The target is a bacterial NifU-like protein.

Target sequence: MFDDLRDLYQEVILDHGRKPRNFRRLEDADRHARGDNPLCGDRMELWVKLDGDGHIADAAFQGKGCAISMASASLMTETVRGKSAAEAKELGTKFRELAMTGTCPDCGADLAEEMERLQVLGGVAEYPSRVKCATLAWHTLNAALEGAKEASSE

Starting binder sequence: SKAEMHKRYVERFRREVEAYAERIATEKLSSKEIEELYEEIKELAIFISVIIIIAKDKELIREARRLYREAIELLRILQKMYPIVKAQEQ

Backbone model:
């Protein structure tokens, strides 16, 4: 159907995996957590700065992992900027369904523009072992926002 | 150019979304055909998302987002149709 677009899809995943956005330590962070996927060895550290209203002013990460885990963290940090903790948690829930099933048609209109961008990772549903790679960043974000220091992609 | 390539992809996506919408609205689909359409439209949504991420033209991105939302609505419709059609088949 769309074989000529598969190269562009792979380039997006490799671009975000090899040149992840917001790939830096954040020295003045308000929240911090570590995440690991013990099955595939993905590891990350996430820093979040909140503004005066409790919204995410900045999100940054460092880590090592497969291209999927790195691209997911890259897209996550871009997507959650400006969001409340509640909105970021909602995105994580919607993203988990997208990663597990390939799409989220029942996710509704809230955060629709965010889900439009995250849909690129829907292809991981064809590879169940990679779903945990894709969701690790979101579990780590949830841990950071809740004040926990560590998350695991189970 | 890349801009013209992205525009051609969005024009193709528009035609595909319209064709899927017409087929879903006018044909008597089997449960197997619903499954096949669901997978095809899901793949289409992924490629629309690629263009949303990489394109730079604001009007083109706006059109791609519209097409994405239409594709997602078609998936919702197919999800609701499937159990009804499946039950009717025996």
């Amino acid at each position: 159907m769309f074989d000529d677009l598969r190269d562009l899809y792979q380039e997006v995943i490799l671009d975000h995996g090899r040149k992840p956005r917001n790939f830096r330590r954040l020295e003045d962070a308000d929240r911090h957590a570590r995440g690991d996927n013990p099955l595939c060895g993905d590891r990350m550290e996430l820093w979040v700065k909140l503004d005066g209203d409790g919204h995410i002013a900045d999100a940054a990460f460092q880590g090592k992992g497969c291209a999927i885990s790195m691209a997911s963290a890259s897209l996550m940090t871009e997507t959650v900027r400006g969001k409340s903790a509640a909105e970021a948690k909602e995105l994580g829930t919607k993203f988990r369904e997208l990663a597990m099933t390939g799409t989220c048609p029942d996710c509704g209109a809230d955060l629709a523009e965010e889900m439009e961008r995250l849909q690129v990772l829907g292809g991981v549903a064809e590879y169940p072992s990679r779903v945990k790679c894709a969701t690790l960043a979101w579990h780590t974000l949830n841990a950071a926002l809740e004040g926990a220091k560590e998350a695991s992609s189970e | 150019s890349k801009a013209e390539m992205h525009k051609r992809y969005v024009e193709r996506f528009r035609r595909e979304v319209e064709a899927y919408a017409e087929r879903i609205a006018t044909e008597k689909l089997s449960s197997k055909e619903i499954e096949e359409l669901y997978e095809e439209i899901k793949e289409l949504a992924i490629f629309i998302s690629v263009i949303i991420i990489i394109a730079k033209d604001k009007e083109l991105i706006r059109e791609a987002r519209r097409l994405y939302r239409e594709a997602i609505e078609l998936l919702r419709i197919l999800q609701k149709m499937y159990p009804i059609v499946k039950a009717q088949e025996q």

Every structure and outcome here comes from computational prediction, and none has been measured.

Q: Binder R12 forms a salt bridge with target D4, hydrogen-bonds to the M1 backbone and touches F2. Does R12K cost any binding?

A: No, predicted binding holds. Lysine keeps only the F2 contact, which suggests that arginine's polar bonds add little. The starting design remains the parent.

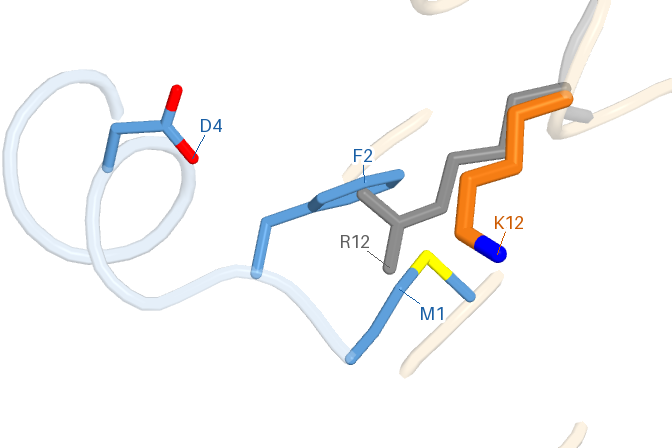
R12K beside target M1, F2 and D4, with the old side chain gray, the new one orange and target residues blue. Each close-up shows one of several predicted models, with close polar atoms joined by dashes; the text counts only contacts that most of the models share.

Q: Binder R12 meets target M1, F2 and D4, I46 lies against target Y9 and G122, and Y68 rests on E116 and hydrogen-bonds to Q119. How does R12K+I46Y+Y68H fare?

A: Predicted binding is greatly impaired. K12 keeps only F2, Y46 bonds to the target backbone at G102 and G122, and H68 lacks the Q119 bond. Binder S49 also loses its bonds to E116 and R117, so the new rings may unseat the central helix.

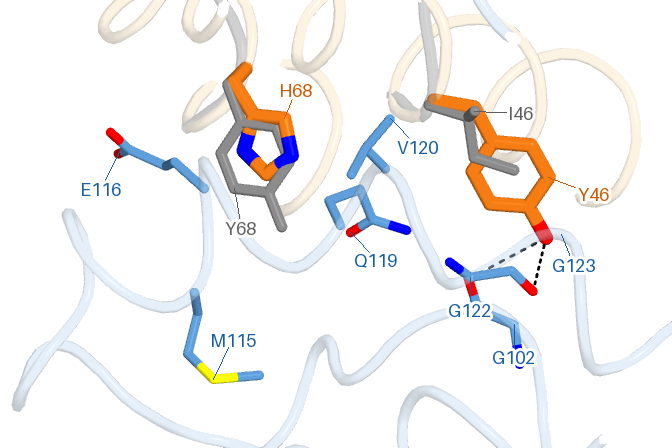
I46Y and Y68H near target G102, E116, Q119 and G122.

Q: Binder E16 touches target F2, while H6 and Y20 have no steady partner. Can I order H6Y+E16L+Y20F without losing binding?

A: Yes, binding is predicted to improve, and this design becomes the parent. L16 covers target M1 and F2, F20 reaches M1, and Y6 grazes L8. Nonpolar side chains probably suit the target's greasy first residues, though no single mutation can be credited.

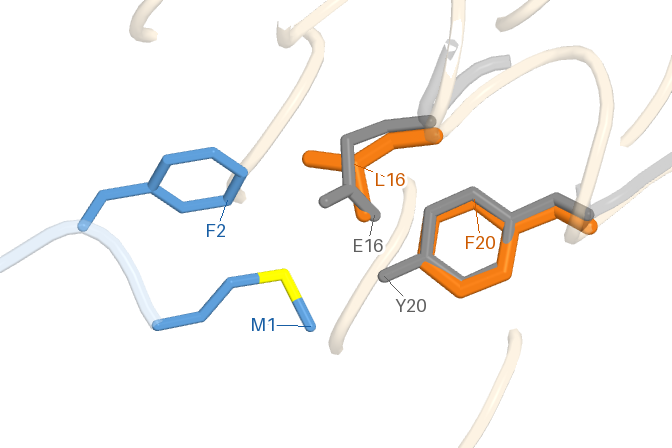
E16L and Y20F beside target M1 and F2.

Q: Binder Y9 touches target L5, R12 and E43 pair with D4 and R6, and Y68 engages E116 and Q119. Does Y9E+R12K+E43R+Y68K outperform the parent?

A: No, it is predicted to underperform badly. The complex cannot be modelled reliably, so contacts offer no explanation. Removing the rings and putting a positive charge near target R6 are plausible causes.

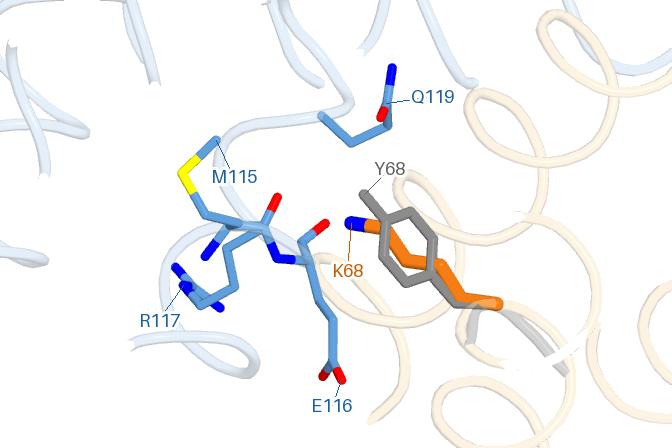
Y68K, laid onto the parent's pose, near target E116, R117 and Q119.

Q: Binder E40 contacts target M1, I54 contacts L8, Y68 contacts E116 and Q119, and I72 contacts P105. Would E40I+I54F+Y68K+I72W be worth keeping?

A: No, computed binding declines sharply. I40 stays on target M1, F54 reaches V12, L75 and R117, K68 pairs with E116, and W72 finds no steady partner. The binder shifts, and its Y9 and F13 leave target L5. Added bulk and the missing tyrosine may both disturb the fit.

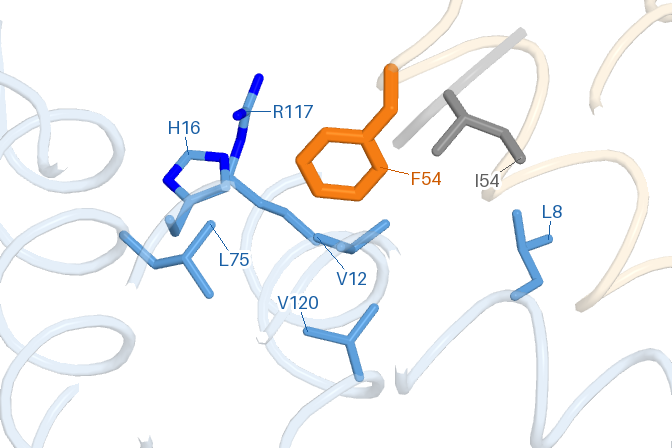
I54F among target L8, V12, L75 and R117.

Q: Binder V50, in the central helix, sits against target L8 and Y9. Does V50A cost any binding?

A: No, it gains predicted binding and is carried forward. Alanine keeps only L8, and some neighbouring packing is lost, but binder Y6 settles onto L8 while K2 and Y6 both bond to target E11. The smaller side chain seems to let the first helix engage more fully.

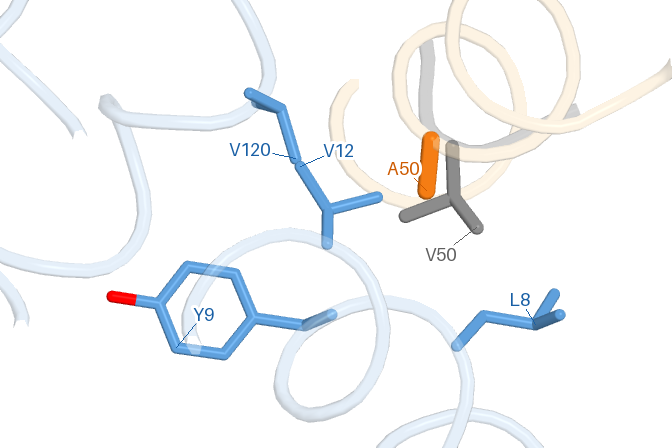
V50A near target L8, Y9, V12 and V120.

Q: Binder E40 grazes target M1 and F2, E43 pairs with R6, F47 nestles among F2, L5 and R6, and Q79 touches P105. What is the outcome of E40L+E43M+F47D+Q79Y?

A: Modelled binding is impaired. L40 rests on target F2 and Y79 brushes D106, but M43 gives up the salt bridge and D47 retains only L5. A short, charged side chain is probably a poor substitute for a ring in this largely nonpolar patch.

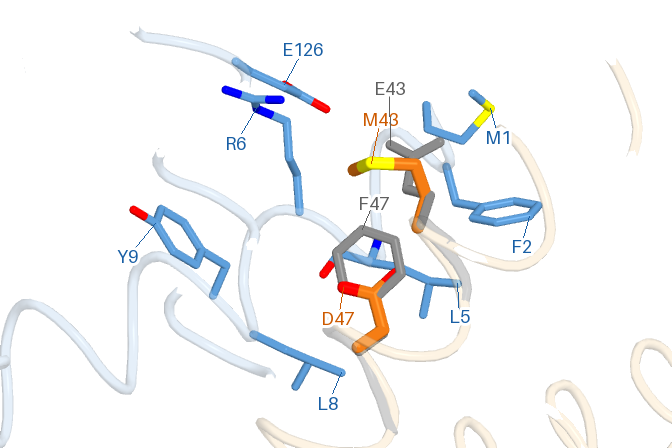
F47D and E43M near target F2, L5, R6 and E126.

Q: Binder Y38 touches target T103, K42 bonds to the T101 backbone, and F47 contacts F2, L5 and R6. Is Y38D+K42L+F47V safe to order?

A: No, binding is expected to drop steeply. D38 leaves the target, L42 lies along G102 and T103 without the hydrogen bond, and V47 reaches only L5. Binder E43 also loses its salt bridge. The hold on both the target's loop and its first residues appears to loosen.

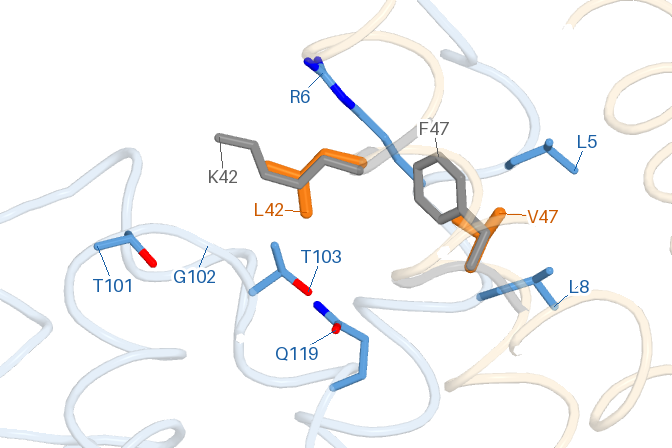
K42L and F47V with target L5, R6, T101, G102 and T103.

Q: Binder S49 hydrogen-bonds to the target backbone at E116, R117 and V120, A50 touches L8, and I53 fits among V12, L75, R117 and V120. Does S49V+A50L+I53S beat the parent?

A: No, it falls far behind in the prediction. L50 adds target Y9 and V12, but V49 cannot make serine's bonds, S53 only skims V12, and the links to target E11 disappear. This closely fitted stretch probably needs small residues at 49 and 50 and nonpolar bulk at 53.

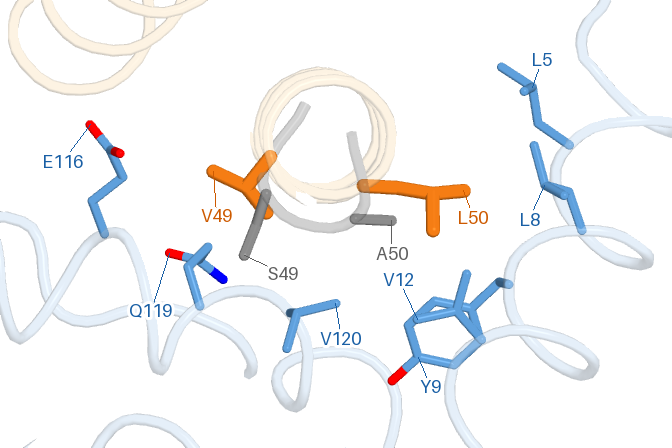
S49V and A50L near target L8, Y9, V12, E116 and V120.

Q: Binder Y68, in the third helix, lies across target E116 and Q119 and hydrogen-bonds to the latter. Is Y68K alone worth adopting?

A: No, predicted binding declines sharply, and no reliable arrangement of the complex emerges. A flexible, charged chain presumably cannot replace the ring and its hydroxyl. This mutation could by itself account for the losses in both earlier designs that contain it.

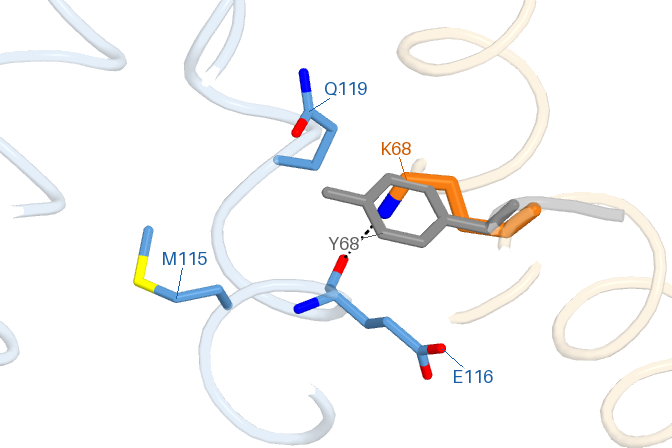
Y68K beside target M115, E116 and Q119.

Q: Binder Y6 touches target L8 and bonds to E11, binder Y9 covers L5 and L8, and I52 grazes E116 and R117. Is there a binding cost to Y6T+Y9E+I52N?

A: Yes, the computed loss is large. T6 loses contact and E9 only brushes target L5. N52 meets E116, but binder R69 loses its salt bridge there. Stripping aromatic cover from the target's leucines is a likely contributor.

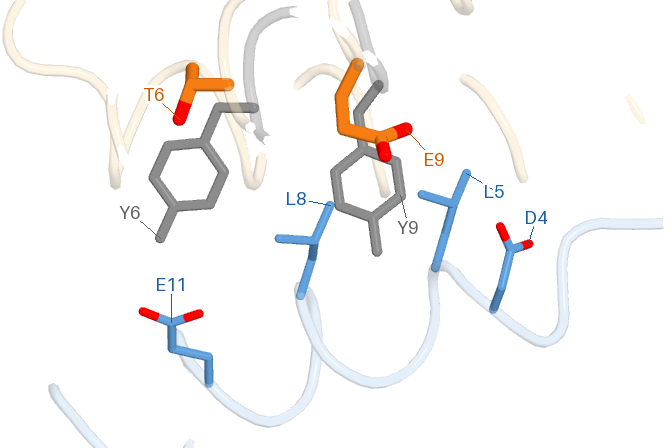
Y9E and Y6T near target D4, L5, L8 and E11.

Q: Binder A45 touches target Q119, I46 touches V120 and G122, F47 touches F2, L5 and R6, and I51 touches L8. How does A45L+I46V+F47Y+I51V affect binding?

A: Predicted binding improves, making this the new parent. All four positions keep their partners, and V46 and Y47 both add target Y9. These mutations may refine the fit while preserving the helix's nonpolar face, though their separate effects are unknown.

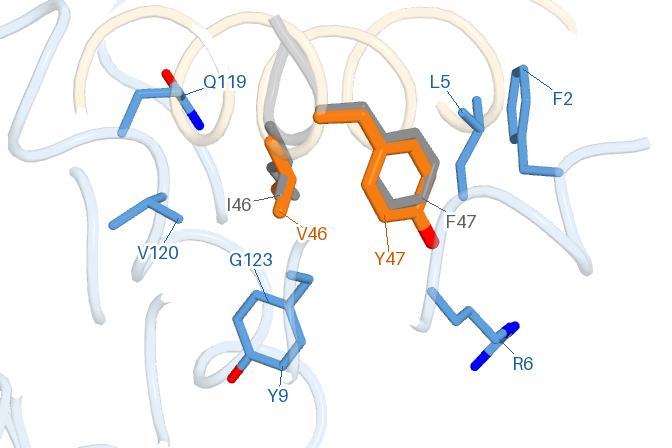
F47Y and I46V among target F2, L5, R6, Y9 and V120.

Q: Binder R12 now bonds to target M1 and D4 and leans on L5. Can I order R12Y without worrying about binding?

A: Yes, binding is expected to hold steady, though the parent keeps arginine. Y12 retains only L5, and binder Y6 loses its bond to E11. As with lysine, the polar contacts of position 12 look dispensable.

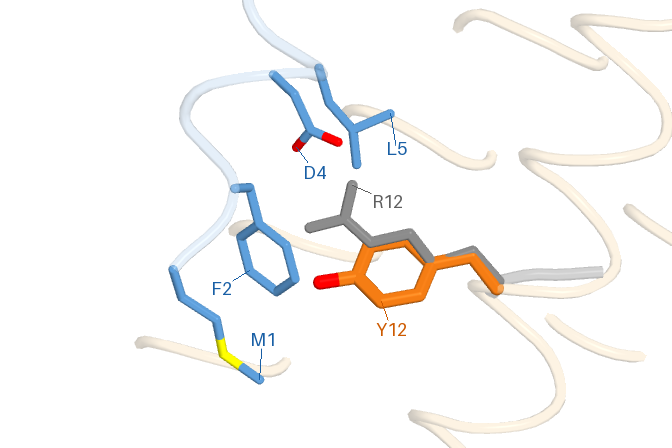
R12Y beside target M1, F2, D4 and L5.

Q: Binder L16 touches target F2, Q79 grazes P105 and D106, and M5 and E36 have no steady partner. Does M5Q+L16E+E36K+Q79K outperform the parent?

A: No, they are predicted to perform alike, so the parent stays. Q5 and K36 remain unengaged, E16 still touches F2, and K79 pairs with target D106, while binder R12 loses its M1 bond. Either small effects cancel or leucine at 16 matters little here.

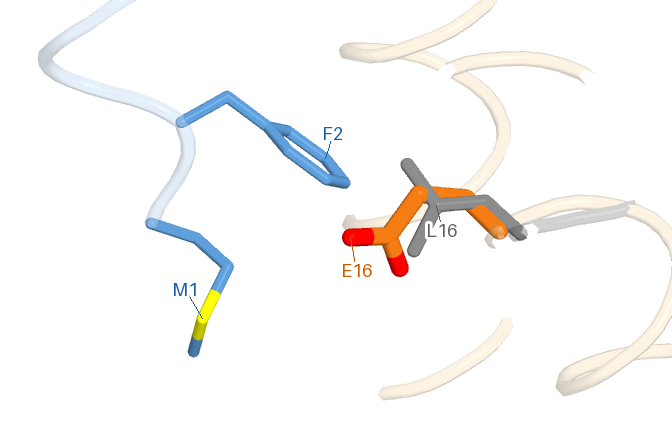
L16E beside target M1 and F2.

Q: Binder R76 rests on target P105 and hydrogen-bonds to its backbone. Would R76L be worth keeping?

A: Not especially; modelled binding barely changes, and the mutation is left out. Leucine loses the bond but still lies against the proline, suggesting that nonpolar contact suffices at this loop position.

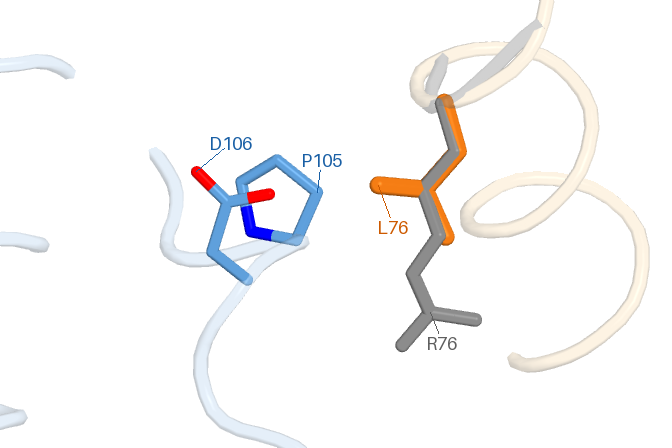
R76L near target P105 and D106.

Q: Binder I53 fits between target V12, R117 and V120. Does I53A cost any binding?

A: Yes, much of the predicted binding is lost. Alanine only skims target V12, H16 and R117, and binder R65 trades its E113 salt bridge for a backbone bond. New contacts elsewhere do not compensate, probably because the methyl group leaves a nonpolar hollow unfilled.

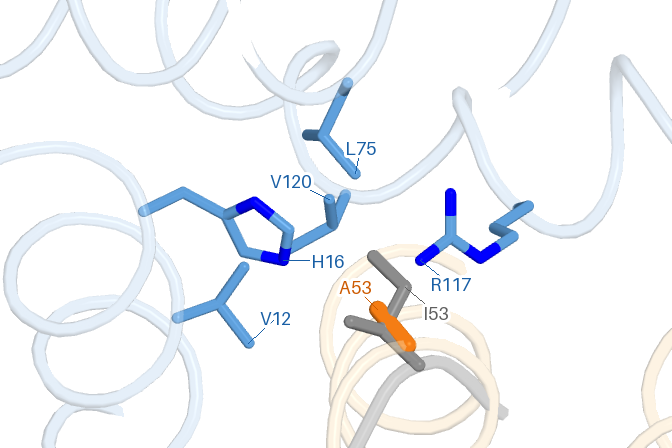
I53A among target V12, H16, R117 and V120.

Q: Binder Y68 still spans target E116 and Q119, with a hydrogen bond to Q119. What is the outcome of Y68Q?

A: Computed binding is severely impaired. Glutamine bonds to the E116 backbone but leaves Q119, as does binder L45, and S49 loses its bond to E116. Hydrogen bonding alone seems insufficient without the ring to support the surrounding fit.

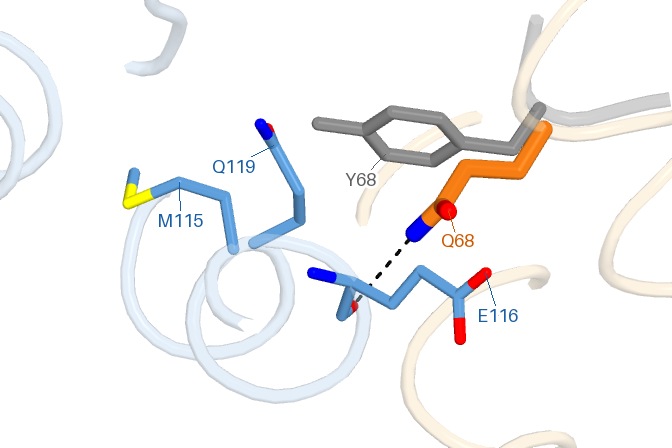
Y68Q beside target M115, E116 and Q119.

Q: Binder R12 contacts target M1, D4 and L5, I52 grazes E116 and R117, R65 pairs with E113 and E116, and R69 pairs with E116. Can I safely order R12P+I52V+R65K+R69E?

A: No, binding is predicted to drop heavily. P12 loses contact, V52 brushes target R117, K65 touches E116 without a salt bridge, and E69 sets a negative charge beside E116. The links to target E11 also vanish. Charge repulsion and a proline distorting the first helix are both plausible causes.

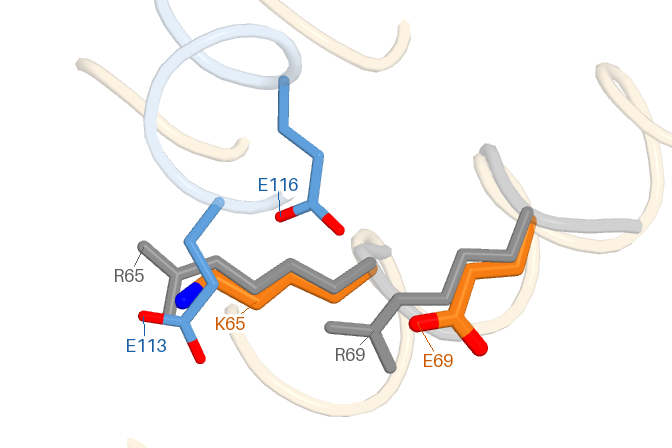
R65K and R69E facing target E113 and E116.

Q: Which design is best overall?

A: It is the one carrying H6Y+E16L+Y20F, V50A and A45L+I46V+F47Y+I51V. Its interface is modelled with confidence, and its predicted binding is far better than the starting design's.

Final binder sequence: SKAEMYKRYVERFRRLVEAFAERIATEKLSSKEIEELYEEIKELLVYISAVIIIAKDKELIREARRLYREAIELLRILQKMYPIVKAQEQ

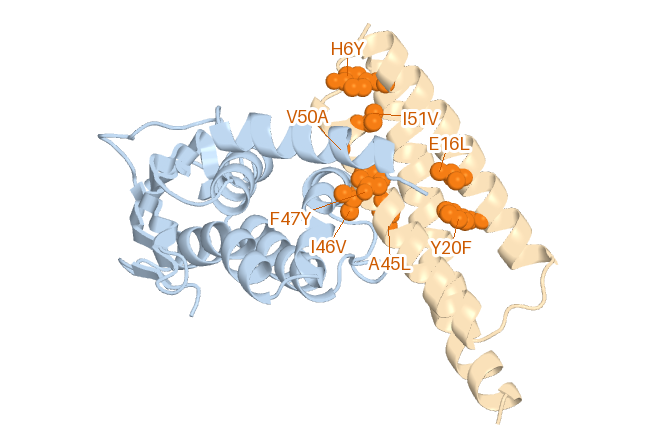
The final complex, with the target pale blue, the binder pale orange and side chains that differ from the start as orange spheres.

Q: What does this target want from a binder?

A: The predictions most clearly favor tyrosine at binder position 68, against target E116 and Q119, and a sizeable nonpolar residue such as isoleucine at 53, against target V12, R117 and V120. They also prefer alanine to valine at 50. Single mutations support each of these choices.

Combined mutations give less certain support to binder aromatics at 6, 9 and 47 over target F2, L5, L8 and Y9, with aliphatic residues at binder 45, 46 and 51. They also point to keeping binder S49 and K42 for hydrogen bonds to the target backbone, and R65 and R69 opposite the target's acidic E113 and E116.

Binder positions 12 and 76 tolerate some change, and 16 and 79 may too. The predictions argue against replacing Y68 or shrinking I53 and, more tentatively, against acidic residues at binder 9, 47 or 69, a bulky ring at 46, and proline within the first helix.